Student: The target is a putative ovule protein from Solanum.
Target sequence: MVPKILSILQSFTLLYLFTATFASTEEANALLKWKATFKNQNNSLLASWTPSSNACRDWYGVICFNGRVNTLNITNSSVIGTLYDFPFSSLPFLKYLDLSMNNFSGTIPPEIGNLTNLVHLQLFNNKISGTIPPQIGH
Starting nanobody: QVQLQESGGGLVQPGGSLRLSCAASGSISDDYDLGWYRQPPGKQREWVATILRSGRLLYADSVKGRFAISRDNAKNTVYLQMNDLKPEDTAVYYCNAMAPGSNSWGQGTQVTVSS

The two are predicted to dock like this:
Amino acid sequence: MVPKILSILQSFTLLYLFTATFASTEEANALLKWKATFKNQNNSLLASWTPSSNACRDWYGVICFNGRVNTLNITNSSVIGTLYDFPFSSLPFLKYLDLSMNNFSGTIPPEIGNLTNLVHLQLFNNKISGTIPPQIGH
Amino acid sequence: QVQLQESGGGLVQPGGSLRLSCAASGSISDDYDLGWYRQPPGKQREWVATILRSGRLLYADSVKGRFAISRDNAKNTVYLQMNDLKPEDTAVYYCNAMAPGSNSWGQGTQVTVSS
Repeated sequence: MVPKILSILQSFTLLYLFTATFASTEEANALLKWKATFKNQNNSLLASWTPSSNACRDWYGVICFNGRVNTLNITNSSVIGTLYDFPFSSLPFLKYLDLSMNNFSGTIPPEIGNLTNLVHLQLFNNKISGTIPPQIGH
Repeated sequence: QVQLQESGGGLVQPGGSLRLSCAASGSISDDYDLGWYRQPPGKQREWVATILRSGRLLYADSVKGRFAISRDNAKNTVYLQMNDLKPEDTAVYYCNAMAPGSNSWGQGTQVTVSS
């Protein structure tokens, strides 16, 4: 009886620690998937974004609060890409997003409205076209 | 929000050296990623070097082996040591400090490399 109960409690503790780690890893993996869509993969600045490093400590432009991505600022980073695959739903705590002064193109997807905690957004000096989605005000 | 002030810019001959300083108005020790950017004449601002909060140092390929970023926490100051300067290094150099919810820029200091 006691060994089985202890094993169950140990399993819940491991699951809790795993889910907390996975939540941070989920955000990092989502950003890596977005980076993989960029046209210029030889970007020295974003070379710090690797699966083997800690996103909150070792990734240029990624700043966390309480283990979650709070700020993504890659202004002036010579990125050639789009927002189509930006992980809007995987970064629920993102408050500050600055993608200015790059070569992002295409349109702003309506999924930007999924960033419900966003309080600061800068997209100037890019190649973005089209209208600002009404969902950005949510 | 920390306030930043660059100094140490000037006119230097090719092959020369300069050390830029960036003084911060408050403590910048373990809370900030610290960096240097530059804006060459007629070009967009571009990244030069960064000290991440982990202490990891990152450099643009164009400056690797010639520039060194460092910090002095006791003086709340970030440095950029620039060696073997080239005409292509001519720019306004900006200091940057990033923390959660904060992105601070200095006013810039001019570096001119000319014979």
Nothing here was tested in a lab: the structures are modelled, and each effect is called from a structure prediction model's score for the interface.

Student: Counting straight along the nanobody chain, take L52 in CDR2. What is the expected affinity change for the L52F mutant?

Tutor: A decrease is predicted, so the starting design stays the best design so far. L52 packs against the target's D58. With F52 in its place, the model gives no placement firm enough to read contacts from. The swap trades one greasy side chain for a larger, aromatic one, but the contacts can't say why that costs anything here.

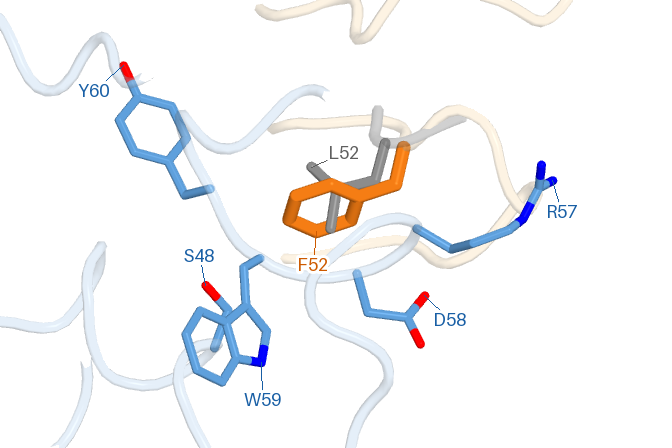
Close-up of L52F, with the old side chain in gray, the new one in orange and target residues including D58, W59 and Y60 in blue. Throughout, dashed lines are the polar contacts of just the one model drawn; the description keeps to bonds found in a majority of the models.

Student: Next, D33 in CDR1, on the starting design. What's the binding outcome of D33F?

Tutor: A predicted improvement, and D33F is carried forward. D33 makes only marginal contact with the target's I63. F33 lies against W59, Y60, G61, V62 and I63, a stretch rich in aromatic and greasy side chains. A large aromatic ring probably suits that surface better than a small charged group. The gain comes despite losses elsewhere: R56 and L58 leave S48, and G101 gives up its backbone hydrogen bond to T71.

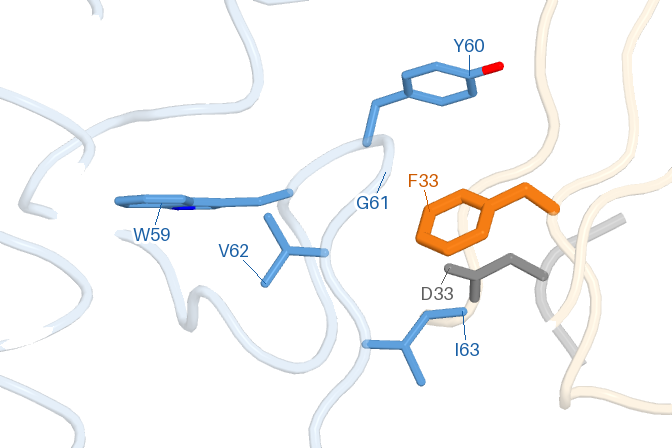
Close-up of D33F beside target residues W59, Y60, G61, V62 and I63.

Student: Now three swaps together in CDR2: L52G, R53Y and S54G. How does that mutant stack up against the best design so far?

Tutor: Far behind it, by prediction, so none of the three is kept. Before the swaps, L52 packs on D58 and Y60, and R53 on I63. S54 packs on R57, pairs with it backbone to backbone, and hydrogen-bonds to D58. None of the new residues has a dependable position. Glycine has no side chain to replace what L52 and S54 offer, which may be part of the cost, but the trio can't be separated.

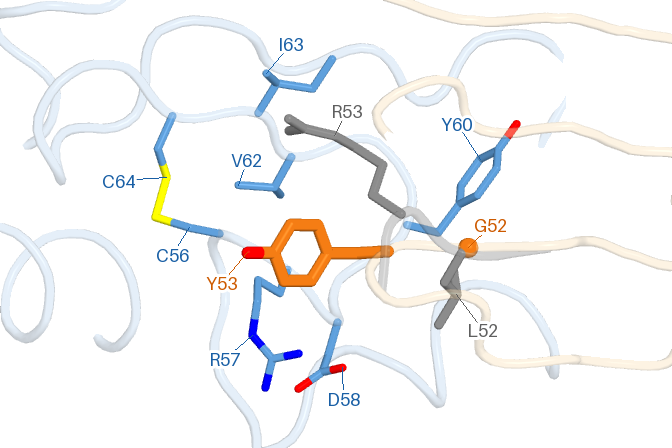
Close-up of R53Y and L52G, the mutant laid onto the earlier design's pose, near target residues including R57, D58, Y60 and I63.

Student: What if F33N and R53S go into the binder together? Would the complex with the target be more or less stable?

Tutor: About equally stable, according to the model, so F33 and R53 both stay. N33 keeps only I63 from the broad patch F33 covers. S53 loses R53's packing on I63 but forms two hydrogen bonds with R57, one from its own backbone and one from its side chain to R57's backbone. R56 and L58 return to S48, G101's backbone bonds to N70, and W47 leaves S44. The new polar contacts may offset the lost packing; the pair doesn't show what either swap does alone.

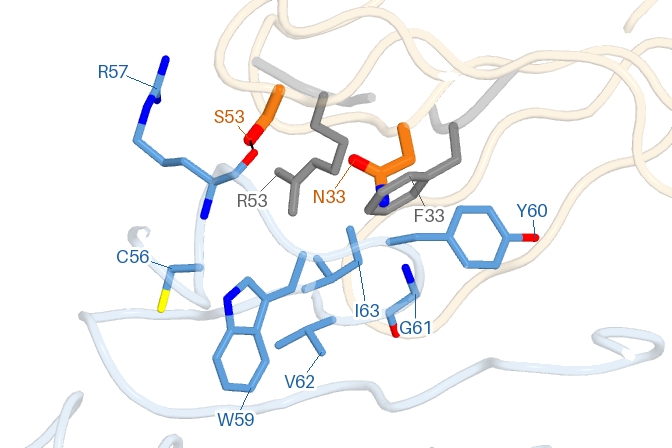
Close-up of F33N and R53S near target residues including R57, W59, Y60, V62 and I63.

Student: Moving to CDR3: M98L with N103T. What is the expected affinity change?

Tutor: An increase is predicted, and both swaps are carried forward. L98 keeps M98's packing on Y60 and N73. N103 only brushes N73 and T75, whereas T103 hydrogen-bonds to N73 and packs on T75. In the framework, Y37 gains a hydrogen bond to the backbone of N76. The new contacts at T103 are a plausible source of the gain, though the two swaps arrive together and can't be credited separately.

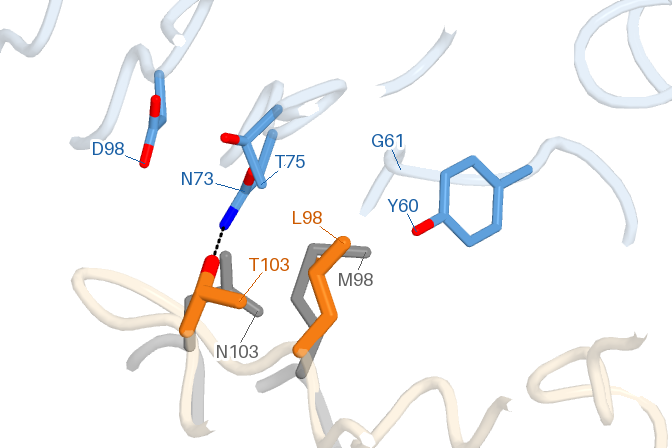
Close-up of M98L and N103T near target residues including Y60, N73 and T75.

Student: What's the binding outcome of D31A in CDR1 plus L57I in CDR2?

Tutor: No meaningful shift is predicted, so neither is adopted. D31 grazes I63 at most, and A31 has no steady contact with the target. Position 57 has none before or after. Changing side chains that do so little at the interface would be expected to matter little.

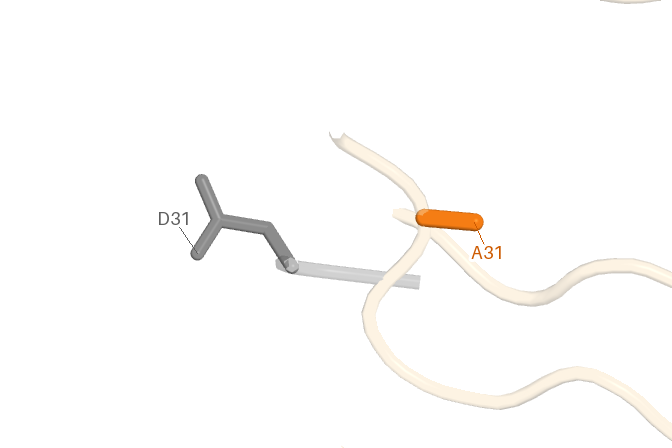
Close-up of D31A, the old binder laid onto the new pose, with no target residue close enough to be drawn.

Student: Then F33A, R53W and L98D, one swap in each CDR. How does this mutant compare with the best design so far?

Tutor: It is predicted to fall far behind, and all three are dropped. The originals do real work: F33 covers W59 through I63, R53 hydrogen-bonds to the backbone of C56 and packs on I63, and L98 packs on Y60 and N73. The model can't place any of the replacements reliably. Alanine is too small to cover F33's patch, and aspartate brings a charge where leucine was greasy. Either could hurt, but the blame can't be divided.

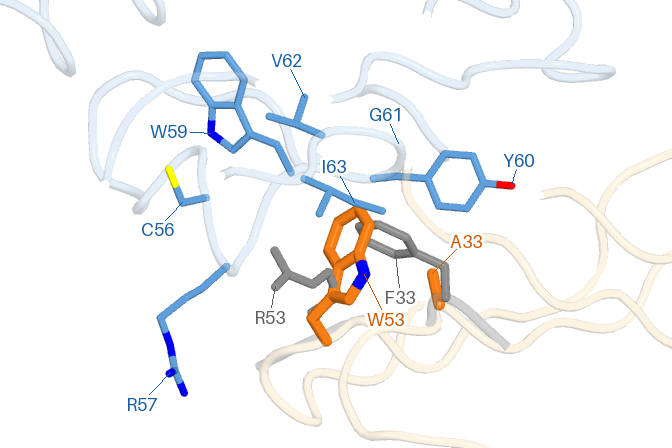
Close-up of R53W and F33A, the mutant laid onto the earlier design's pose, near target residues including C56, W59, Y60 and I63.

Student: If F33L, P100S and S102A went in together, would the complex be more or less stable?

Tutor: Less stable, the model predicts, so the best design so far is unchanged. L33 touches only G61, losing most of F33's surface. S100 hydrogen-bonds to N70 and T71 and still packs on Y96, but P100's contact with I63 is gone. S102 merely grazes N73, and A102 has no steady contact. R53 also leaves I63, and L98 leaves Y60. The likely reason is that the new hydrogen bonds don't make up for the lost packing, whichever swap causes it.

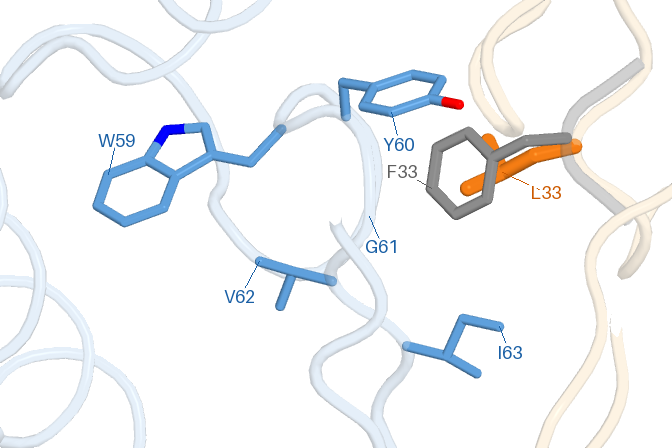
Close-up of F33L near target residues W59, Y60, G61, V62 and I63.

Student: Position 98 again, alone this time. What is the expected affinity change for L98F?

Tutor: A decrease is predicted, and L98 stays. F98 keeps N73 and reaches G61 and I63, but gives up Y60, and Y37 loses its hydrogen bond to the backbone of N76. More residues touched doesn't mean a better score. Phenylalanine is bulkier than leucine, and this spot may not have room for it without disturbing its neighbours.

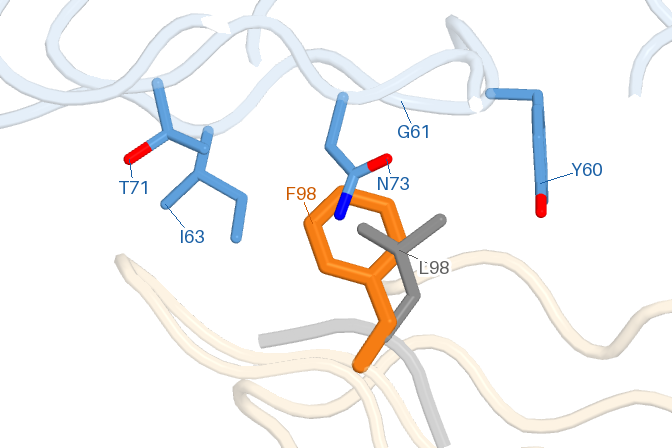
Close-up of L98F near target residues including Y60, G61, I63 and N73.

Student: What's the binding outcome of S29N, L52F and L57I together?

Tutor: A predicted improvement, and all three are carried forward. F52 packs on D58, W59 and Y60, adding W59 to what L52 reaches. Positions 29 and 57 have no steady contact before or after. Y32 now packs on I63, while R56 packs on D58 and hydrogen-bonds to its backbone. In exchange, R53 loses its contacts with C56 and I63, and S54 its backbone pairing with R57. The added aromatic contact may help, but L52F alone scored worse in the starting design, so its effect seems to depend on what surrounds it.

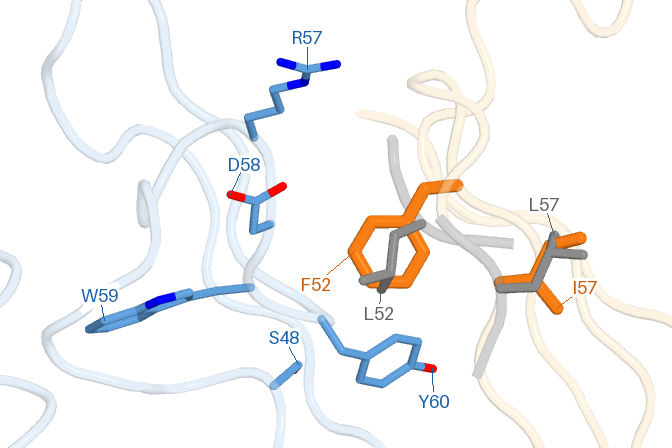
Close-up of L52F and L57I near target residues including D58, W59 and Y60.

Student: Two neighbours in CDR1 now: Y32F and F33M. How does the mutant stack up against the best design so far?

Tutor: Far behind it, by prediction, so Y32 and F33 remain. F32 loses Y32's packing on I63. M33 holds only Y60, where F33 also covers G61, V62 and I63. Y37 leaves N76 and P100 leaves Y96. F52 does reach S48, and R53 recovers its contacts with C56 and I63, but that isn't enough. Losing the aromatic ring at 33 is a likely contributor, though Y32F may share the blame.

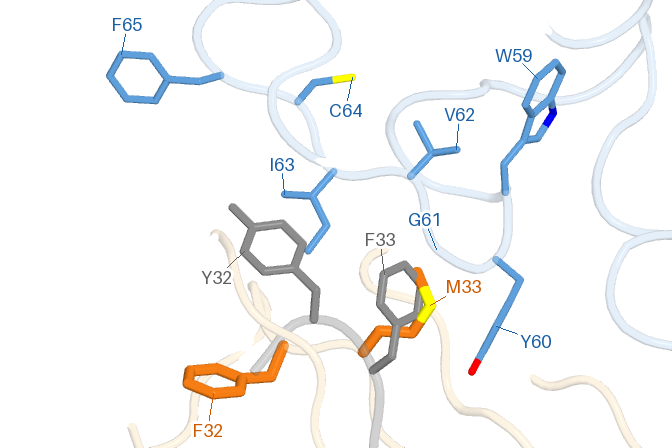
Close-up of F33M and Y32F near target residues including Y60, G61, V62 and I63.

Student: With F52R, L98N and G101E in the binder, would the complex be more or less stable?

Tutor: Much less stable, as modelled, and none is kept. F52 packs on D58, W59 and Y60, L98 packs on N73, and G101 lightly touches T71 and Y96. None of the three replacements settles into a trustworthy position. Two greasy side chains become polar or charged, and a glycine gains a bulky acid; any of these could do harm.

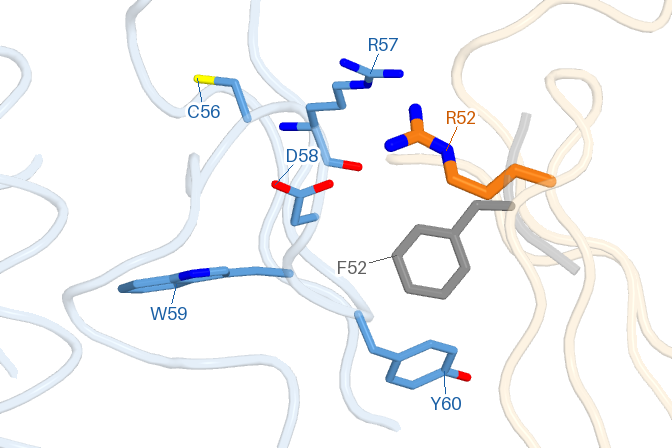
Close-up of F52R, the mutant laid onto the earlier design's pose, near target residues including D58, W59 and Y60.

Student: What affinity change is expected for Y32F, F33V and P100A?

Tutor: A large decrease is predicted, so all three originals stay. Y32 packs on I63, F33 on Y60 through I63, and P100 on I63, F65 and Y96. The model has no firm placement for the new residues. Valine and alanine are smaller than what they replace, so lost packing is a fair guess, but not one that singles out a swap.

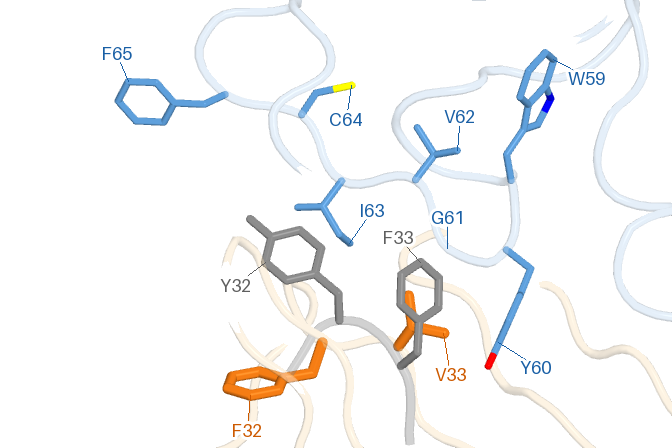
Close-up of F33V and Y32F near target residues including Y60, V62, I63 and F65.

Student: And the binding outcome of L98H, on its own?

Tutor: A large predicted reduction, and L98 stays. L98 packs on N73; H98 can't be placed with confidence. Histidine is more polar than leucine and carries a ring, and either trait may be unwelcome here.

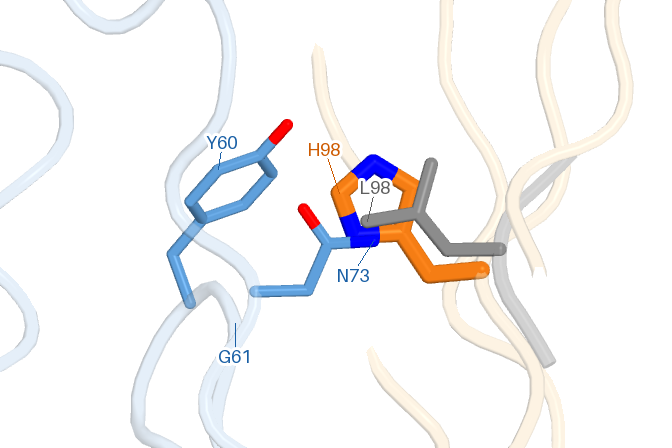
Close-up of L98H near target residues Y60, G61 and N73.

Student: How does the mutant with Y32L, R56L and L58I compare with the best design so far?

Tutor: Far behind, by prediction, and nothing is adopted. L32 loses I63. L56 still packs on D58 but can't replace R56's hydrogen bond to its backbone, since leucine's side chain has no polar group. L58 lightly touches L45, S48 and Y60, while I58 only brushes L45. L98 picks up Y60, which doesn't rescue the mutant. How much each swap costs stays open.

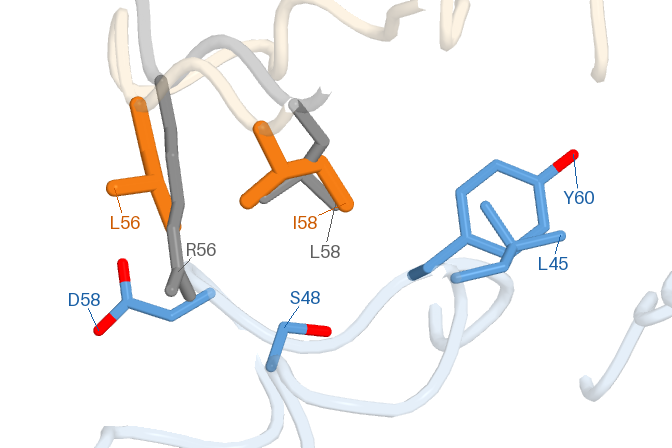
Close-up of R56L and L58I near target residues L45, S48, D58 and Y60.

Student: If L98T went in alone, would the complex be more or less stable?

Tutor: Much less stable, the model predicts, so L98 is kept. Its packing on N73 has no readable counterpart, because T98 lacks a reliable placement. Threonine is smaller and more polar than leucine, which probably suits this spot less well.

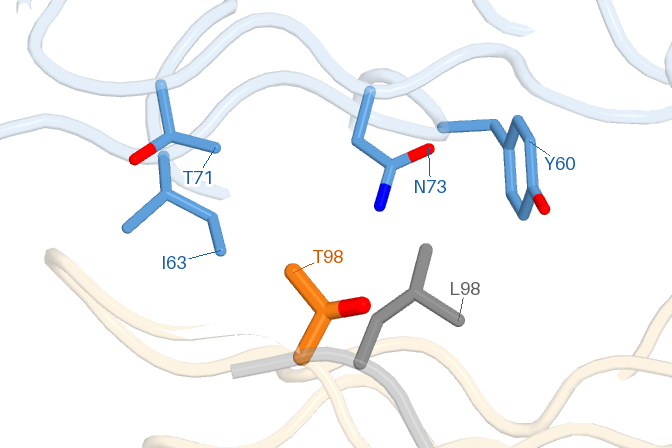
Close-up of L98T near target residues Y60, I63, T71 and N73.

Student: Which design finishes on top?

Tutor: The one with D33F, M98L, N103T, S29N, L52F and L57I, predicted to be far better than the start.
Final nanobody: QVQLQESGGGLVQPGGSLRLSCAASGSINDDYFLGWYRQPPGKQREWVATIFRSGRILYADSVKGRFAISRDNAKNTVYLQMNDLKPEDTAVYYCNALAPGSTSWGQGTQVTVSS

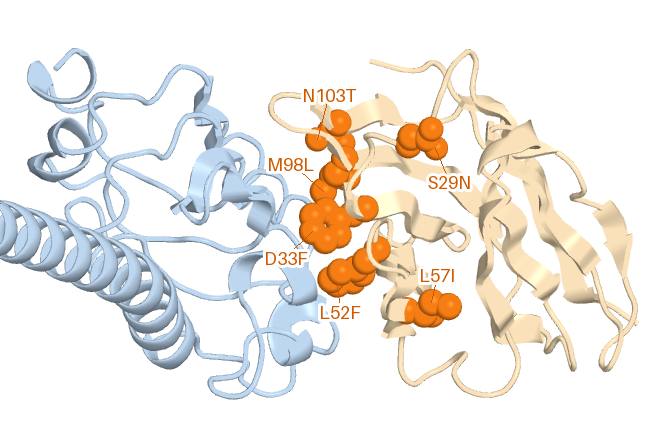
The whole final complex, target in pale blue and binder in pale orange, with the side chains that differ from the start as orange spheres.

Student: So what does this target want from a binder?

Tutor: The predictions favor a large aromatic at 33, lying over Y60 to I63. Every smaller greasy replacement came in a losing mutant, though always with other swaps, and N33 paired with S53 held level. At 98 they favor leucine: phenylalanine, histidine and threonine each lose alone, so avoid both polarity and extra bulk. An aromatic at 52 can cover D58, W59 and Y60, but only some surroundings reward it, and glycine or arginine there came in poor mutants.

Around these, the model favors keeping Y32 and P100 against I63, R56 on D58, and T103 bonded to N73. The evidence for each is bundled with other swaps, so hold it loosely. Position 53 is unsettled, and 31 and 57 look tolerant. Above all, don't count contacts: L98F reaches more residues than L98 and is still predicted to bind less well.